# Tuning a nanobody against a bacterial acyl-CoA thioesterase

Target, a bacterial acyl-CoA thioesterase: MLMAVHRFAYRIPLYETDMGQAVYHGNYFHFFELAREACLREIGFPYPRLVAQKLHLAIVEAHCCYRQSLTYNEEIEIISTILQIKSRSLKFRQQLVKSASGQLATDIHLTMVCINADGKPVALPPEFRAQLEAWQGQAELP

Starting nanobody (VHH): QVQLVETGGGLVQPGGSLRLSCTASGFTVEDYIMTWYRQAPGKQRELVAVILAGDDRANYTDSVRGRFTISRDNTKNMVYLQMNSLKPEDTAVYYCNVISNKSWGQGTQVTVSS

This is the structural model for those sequences.
């Protein structure tokens, strides 16, 4: 395990595009979600374990910069890191690059809050927080 | 036309320091996720350091954490790797690249030997 930066590879399928043209800007969130779920799975706390506890990570703030369009059949890579872990929330940074060139196509900051079945904020499960902190500790600079 | 040229390698004693430089042309380093890789004889190329696009956040492989620092100078369009407390196992050819790019430059040789 080299780094606390998660890399997720994906090929843009036809159904994410408008008639084989550019990806609609809202559909980028599908790609970011796939990358986050892969990240959680690989660090040892897959998202279904939250669901089994009747918990969800709700996005409460997103800031997305679209620099380059994406089209059908392009290969991309999403670079994910966690900027902040709080008692009830965490902040992701995800940078989507085109695999052929490394060109940054989209850059997003996401704030997510752990909520229960009633939609109320609750603490991150201790095991989940511990896995996130162990992974993030490899990303912190001196 | 994307070009990256690595410089600053050399022979250094254990415990010494070197600063590697990466000169980029054809693109702006601030807009890309920039990396340093290294390849020791008989080994696969391995990621050493990464710096995010538009951000000074960086990460390192465990064997160099606390000893190496990746940085960039956007005004000179350059990326650096400051290597401190060098060890014989750091001996390798070092390559600068844009993340995901499959084309490699010549690299710069770092040799740590007494």
């Amino acid at each position: 395990m080299l780094m606390a930066v998660h890399r997720f590879a994906y090929r843009i399928p036809l159904y994410e595009t408008d008639m084989g043209q550019a990806v609609y800007h809202g559909n980028y969130f599908h790609f970011f979600e796939l990358a986050r779920e892969a990240c959680l799975r690989e660090i040892g706390f897959p998202y279904p374990r939250l669901v089994a506890q009747k918990l969800h990570l709700a996005i409460v703030e997103a800031h997305c910069c679209y620099r380059q369009s994406l089209t059908y059949n392009e290969e991309i890579e999403i670079i994910s890191t966690i900027l902040q872990i709080k008692s009830r929330s965490l902040k992701f940074r995800q940078q989507l690059v085109k695999s052929a060139s490394g060109q940054l196509a989209t850059d997003i900051h996401l704030t997510m809050v752990c909520i229960n079945a009633d939609g109320k904020p609750v603490a991150l499960p201790p095991e989940f927080r511990a896995q996130l902190e162990a992974w993030q500790g490899q990303a912190e600079l001196p | 036309q994307v070009q990256l040229v690595e410089t600053g390698g050399g022979l250094v004693q254990p415990g010494g320091s070197l600063r590697l430089s990466c000169t980029a042309s054809g693109f702006t380093v601030e807009d890309y996720i920039m990396t340093w890789y290294r390849q020791a004889p008989g080994k696969q190329r391995e990621l050493v350091a990464v710096i995010l696009a538009g951000d000074d956040r960086a990460n390192y492989t465990d064997s160099v954490r606390g000893r190496f620092t990746i940085s960039r100078d956007n005004t000179k369009n350059m990326v650096y790797l400051q290597m401190n407390s060098l060890k014989p196992e750091d001996t390798a050819v070092y390559y600068c690249n844009v993340i995901s790019n499959k084309s490699w430059g010549q690299g710069t040789q770092v040799t740590v030997s007494s």

The site spanned several target strands and nearby loops. The binder's Ile33 and Ile99 met a hydrophobic patch around target Ile79, while its Asp31 and Asp55 paired with target Arg67 and Arg93. All three binding loops (CDR1, CDR2 and CDR3) took part, along with some framework residues. Numbering runs sequentially along each chain rather than following an antibody scheme.

All structures here were modelled, and all outcomes were predicted from them rather than measured. Each candidate was made from, and compared with, the best design so far, called the baseline.

## 1. p.Asp31Pro

The binder's Asp31, in CDR1, formed a salt bridge with target Arg67. With proline there, the candidate ranked far lower and could not be placed reliably on the target. Proline removes the charge and restricts the backbone, and either effect may have mattered.

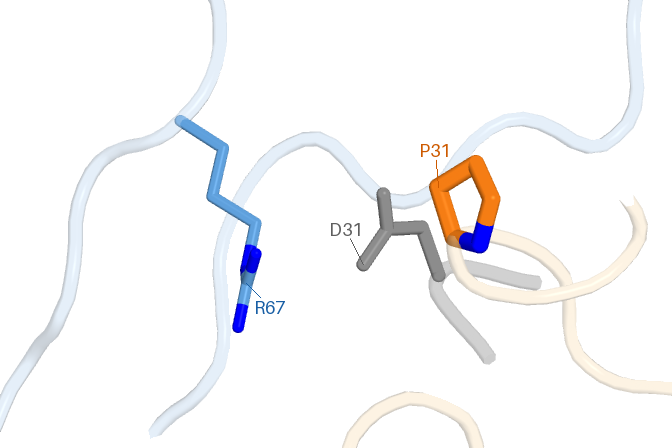
The p.Asp31Pro mutation near target Arg67, with the old side chain gray, the new one orange and target residues blue. Here and below, any dashes link polar atoms that lie close in one sampled model; some don't hold up in repeat predictions, and the text doesn't count them.

## 2. p.Ser100Gly

In CDR3, Ser100 hydrogen-bonded to target Glu77 and rested against target Ser99. The predicted effect of glycine was strongly negative. No dependable binding geometry emerged, perhaps because removing the side chain both cost contacts and loosened the loop.

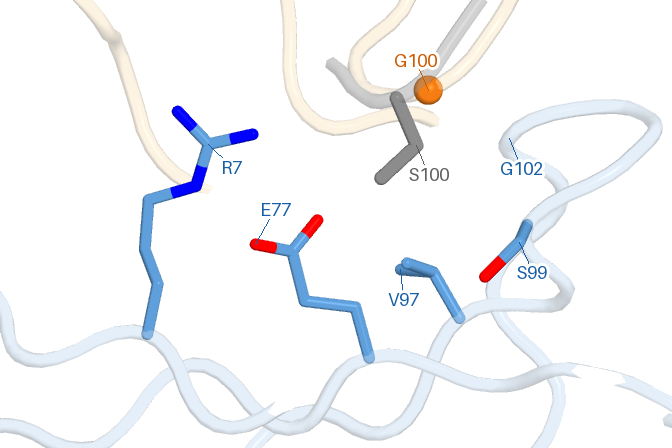
The p.Ser100Gly mutation near target Glu77 and Ser99.

## 3. p.Tyr32Leu and p.Ala53Phe

Tyr32 in CDR1 lay against target Gly102 and Gln103, while the backbone of Ala53 in CDR2 hydrogen-bonded to target Arg93 and Gln95. This candidate was a much poorer predicted binder, with an uncertain placement. Phenylalanine may have crowded a close backbone approach, although losing the tyrosine ring could also have been responsible.

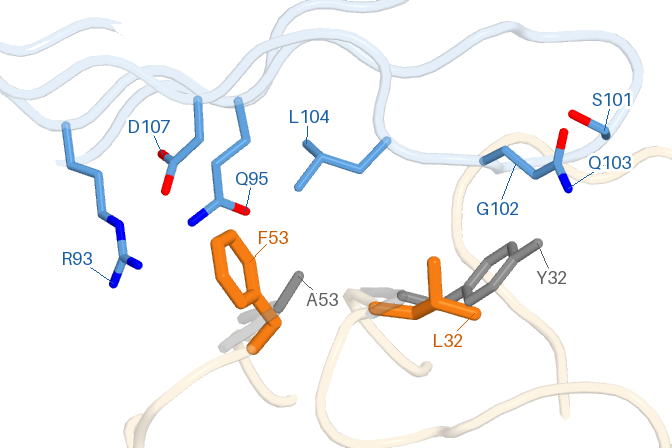
The p.Tyr32Leu and p.Ala53Phe mutations with target Arg93, Gln95, Gly102 and Gln103.

## 4. p.Gly54Leu

Gly54 in CDR2 had no consistent contact with the target. Leucine improved the modelled interface, and this candidate became the baseline. The new side chain reached target Arg67 and Leu104, probably burying nonpolar surface against the leucine and the arginine's hydrocarbon stem.

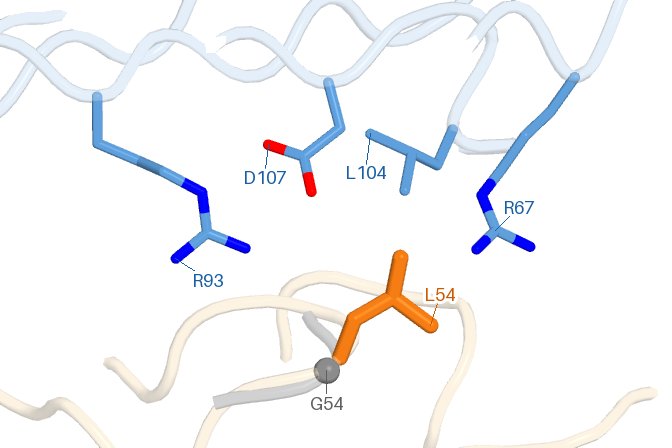
The p.Gly54Leu mutation beside target Arg67 and Leu104.

## 5. p.Asp56Ile and p.Asn59Arg

Within CDR2, Asp56 had no stable target partner, and Asn59 now touched target Ala4. The candidate ranked far higher, so both mutations were carried forward.

Arg59 lay along target Ala4 and Val5 and hydrogen-bonded to target Thr81 and the backbone of target Ile82. The binder's Val50 also gained contact with target Met3. Arginine's long stem and polar tip plausibly suited this mixed surface. Ile56 still made no lasting contact, but its contribution could not be separated from that of Arg59.

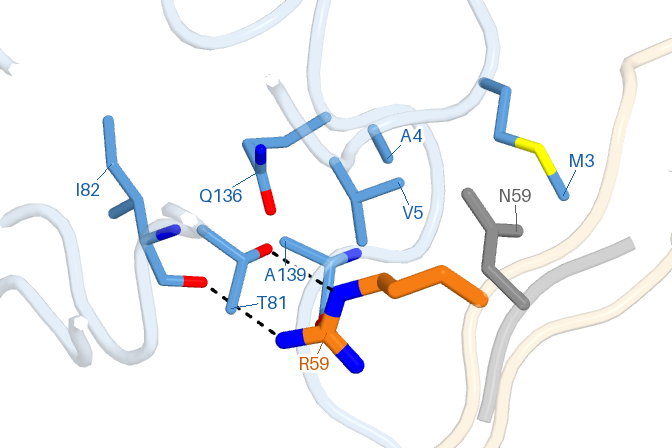
The p.Asn59Arg mutation among target Ala4, Val5, Thr81 and Ile82.

## 6. p.Ala53Ile and p.Arg57Thr

The binder's Ala53 backbone bonded to target Gln95, while Arg57, also in CDR2, touched target Leu83 and sat near the like charge of target Arg93. Together the mutations were expected to reduce affinity sharply. No convincing complex formed. A bulkier residue at position 53 was again a suspect, though neither mutation was tested alone.

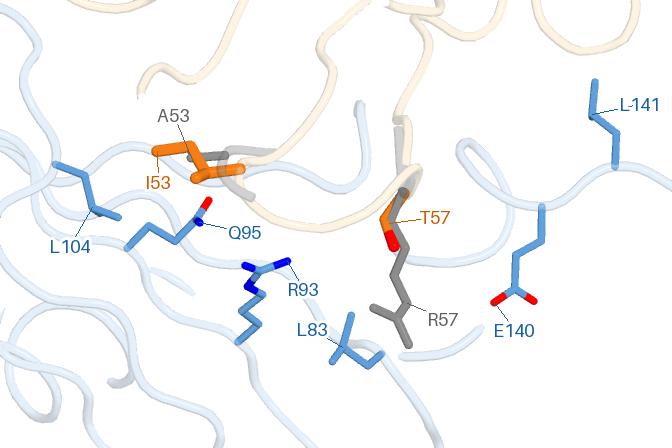
The p.Ala53Ile and p.Arg57Thr mutations with target Leu83, Arg93 and Gln95.

## 7. p.Arg59Leu and p.Ile99Tyr

The binder's Arg59 spanned target Ala4, Val5, Thr81 and Ile82, and Ile99 in CDR3 nestled against target Arg7, Ile79 and Val97. The modelled interface deteriorated severely, leaving no trustworthy contacts to inspect. Leucine cannot make arginine's side-chain hydrogen bonds, and tyrosine may have been too large for the patch.

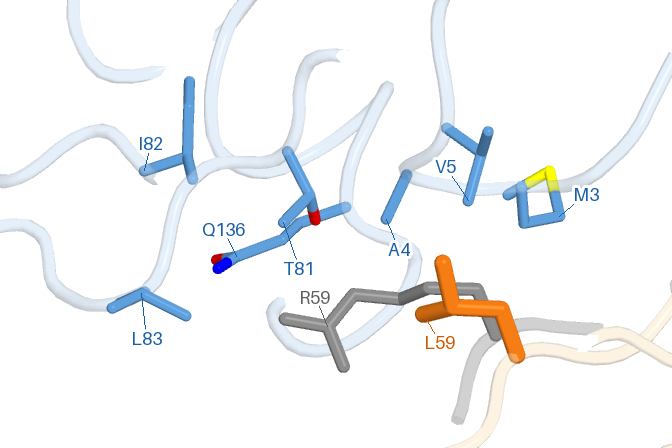
The p.Arg59Leu mutation near target Ala4, Val5, Thr81 and Ile82.

## 8. p.Ile99Val and p.Ser100His

These CDR3 neighbours covered adjoining surfaces: Ile99 met target Arg7, Ile79 and Val97, and Ser100 met target Glu77 and Ser99. The result was a far poorer predicted binder without a settled orientation. Valine may have thinned the hydrophobic contact, histidine may have been too bulky, or both.

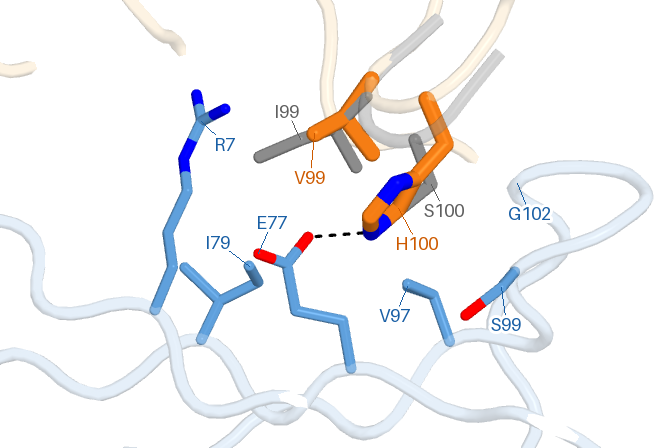
The p.Ile99Val and p.Ser100His mutations with target Arg7, Glu77, Ile79 and Ser99.

## 9. p.Asp55Trp

Asp55 in CDR2 held a salt bridge to target Arg93. Tryptophan alone had a large negative predicted effect, and the binder's position became unreliable. A small acidic group seemed to suit this arginine, although lost charge and added bulk could not be told apart.

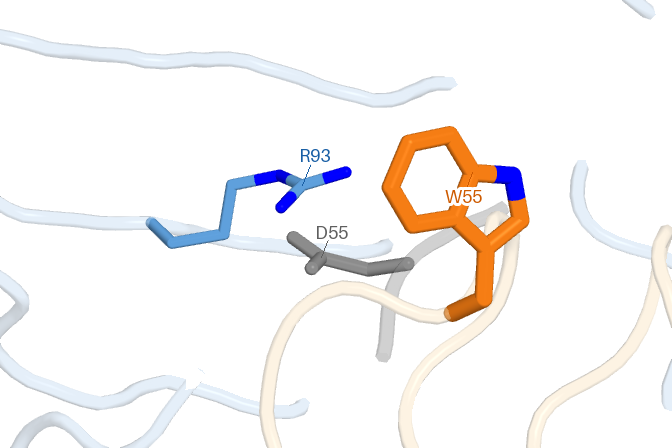
The p.Asp55Trp mutation, overlaid on the baseline's pose, beside target Arg93.

## 10. p.Asp31Gly and p.Val50Ala

By now the binder's Asp31 only grazed target Leu104, while Val50 in CDR2 contacted target Met3. The candidate ranked far below the baseline and yielded no credible arrangement. Alanine may have fallen short of the methionine, and glycine may have made CDR1 too flexible.

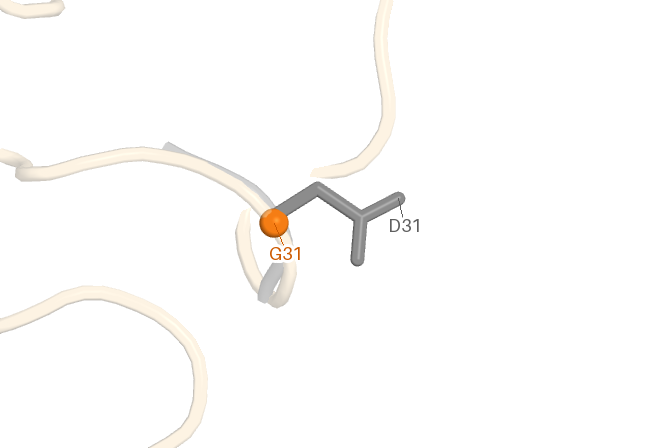
The p.Asp31Gly mutation, overlaid on the baseline's pose, with no target residue close enough to draw.

## 11. p.Glu30Arg and p.Ile56Asp

Neither Glu30 in CDR1 nor Ile56 in CDR2 touched the target consistently. Changing both was expected to reduce affinity greatly. Arg30 came close to target Arg67, suggesting charge repulsion. The restored Asp56 found no partner, so contacts could not explain any part it played.

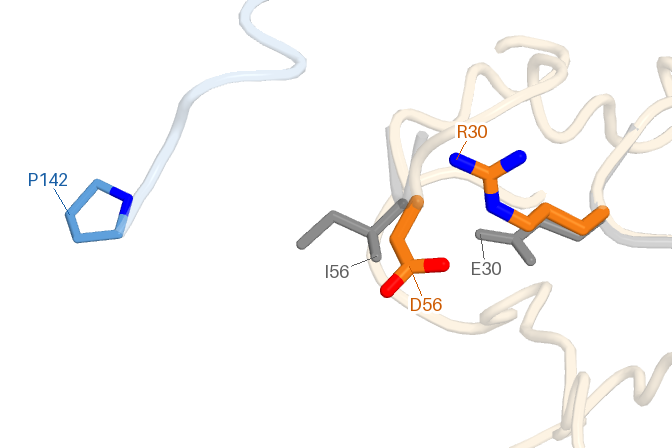
The p.Glu30Arg and p.Ile56Asp mutations with target Pro142.

## 12. p.Arg57Val and p.Ser100Thr

The binder's Arg57 still touched target Leu83 near target Arg93, and its Ser100 still engaged target Glu77 and Ser99. The predicted effect was positive, and both mutations entered the baseline.

Val57 kept the leucine contact without placing two positive charges together. Thr100 rested against target Glu77 and Ser99, trading the glutamate hydrogen bond for bonds to the backbone of target Ser99 and Gly102. Either change could explain the gain. Elsewhere, binder Ile33 reached target Val97 and binder Leu52 reached target Arg93 and Gln95, while binder Val98 and Ile99 lost touch with target Gly102 and Val97, respectively.

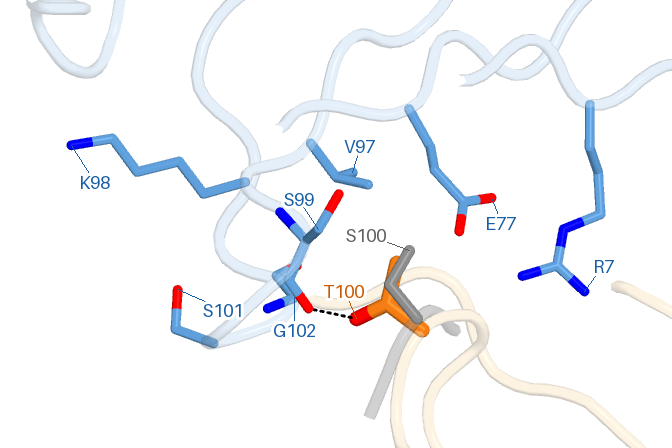
The p.Ser100Thr mutation among target Glu77, Ser99 and Gly102.

## 13. p.Leu52Phe and p.Arg59Asn

In CDR2, Leu52 leaned on target Arg93 and Gln95, while Arg59 touched target Ala4 and Val5 and hydrogen-bonded to target Thr81, Ile82 and Gln136. This candidate ranked lower.

Phe52 added contacts with target Ile79 and Thr81. Asn59 kept target Ala4, Val5 and Thr81 but no longer reached Ile82 or Gln136. Its shorter reach may have outweighed the ring's extra packing, or the ring itself may have fitted poorly.

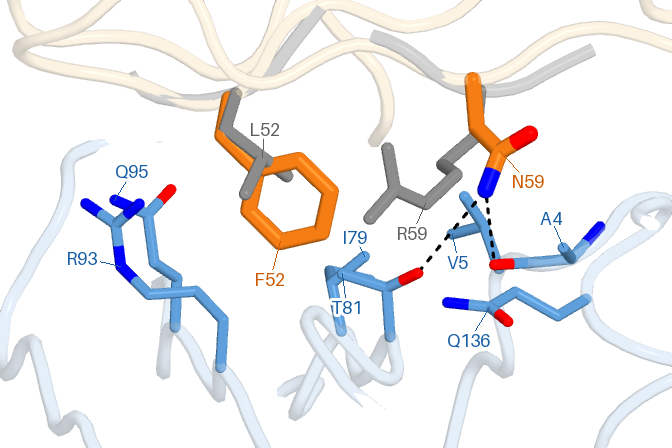
The p.Leu52Phe and p.Arg59Asn mutations with target Ala4, Ile79, Thr81, Arg93 and Gln136.

## 14. p.Leu54Met and p.Ile99Asp

The binder's Leu54 contacted target Arg67 and Leu104. Its Ile99 sat against target Arg7 and Ile79, with a backbone hydrogen bond to that arginine. The modelled interface deteriorated markedly, and no clear binding mode remained. Putting a charge against hydrophobic target Ile79 was a plausible cause, though methionine may have contributed.

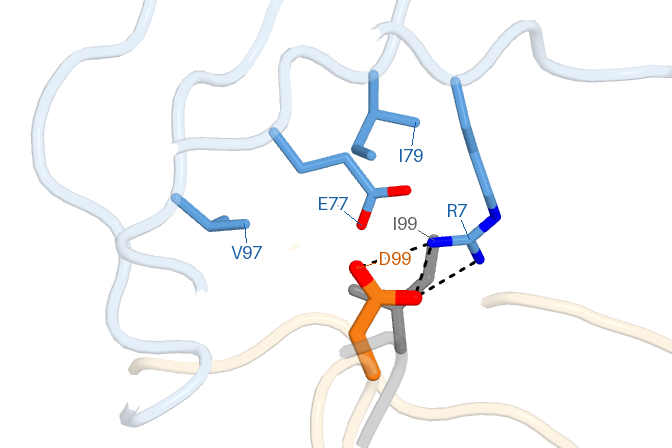
The p.Ile99Asp mutation near target Arg7, Glu77, Ile79 and Val97.

## 15. p.Leu54Gly and p.Ile99Val

The same binder positions were shortened: Leu54, against target Arg67 and Leu104, and Ile99, against target Arg7 and Ile79. The candidate was a poorer predicted binder.

Gly54 lost both partners, and Val99 retained only target Arg7. Binder Asp31 and Ala53 gained contacts with target Leu104, while binder Arg59 lost its bond to target Gln136. Reduced hydrophobic packing probably explained the decline, with neither mutation's share isolated.

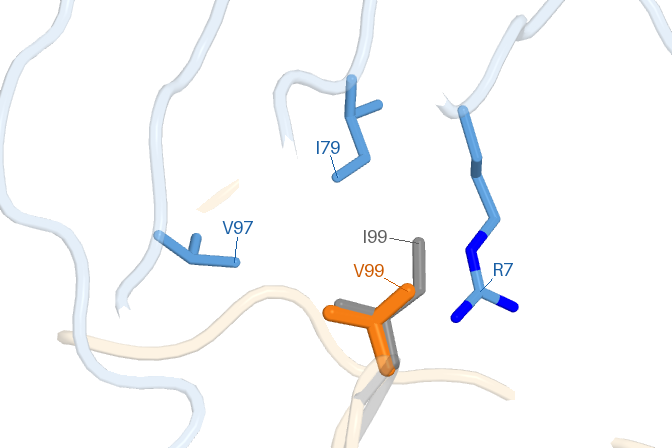
The p.Ile99Val mutation beside target Arg7, Ile79 and Val97.

## What the target favored

Candidate 12 was the best overall and ranked far higher than the start. It carried p.Gly54Leu, p.Asp56Ile, p.Arg57Val, p.Asn59Arg and p.Ser100Thr, and its interface was predicted with confidence.

Final nanobody: QVQLVETGGGLVQPGGSLRLSCTASGFTVEDYIMTWYRQAPGKQRELVAVILALDIVARYTDSVRGRFTISRDNTKNMVYLQMNSLKPEDTAVYYCNVITNKSWGQGTQVTVSS

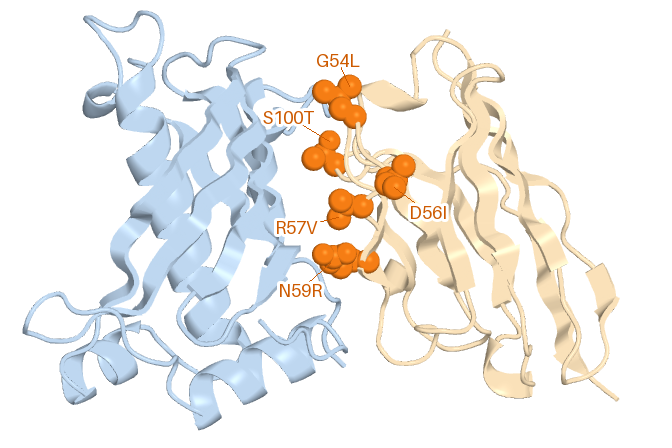
The final complex, with the target pale blue, the binder pale orange and side chains that differ from the start as orange spheres.

The predictions favored a CDR2 that combined hydrophobic packing with well-placed polar groups. Single mutations supported binder Leu54 against target Arg67 and Leu104, and binder Asp55 opposite target Arg93. Paired mutations suggested, less firmly, a small residue at binder position 53, a compact nonpolar one at 57 and a long hydrogen-bond donor at 59. Binder Ile56 accompanied the better designs without an evident contact.

In CDR3, the predictions favored isoleucine at 99 against target Ile79 and a small hydroxyl-bearing side chain at 100. Binder Tyr32, Ile33 and Tyr37 contacted the target in both the starting and final models.

The predictions argued most directly against proline at binder position 31, tryptophan at 55 and glycine at 100. On paired evidence, they also discouraged bulk at 53, a shorter, aromatic or charged residue at 99, and positive charge near target Arg67 or Arg93.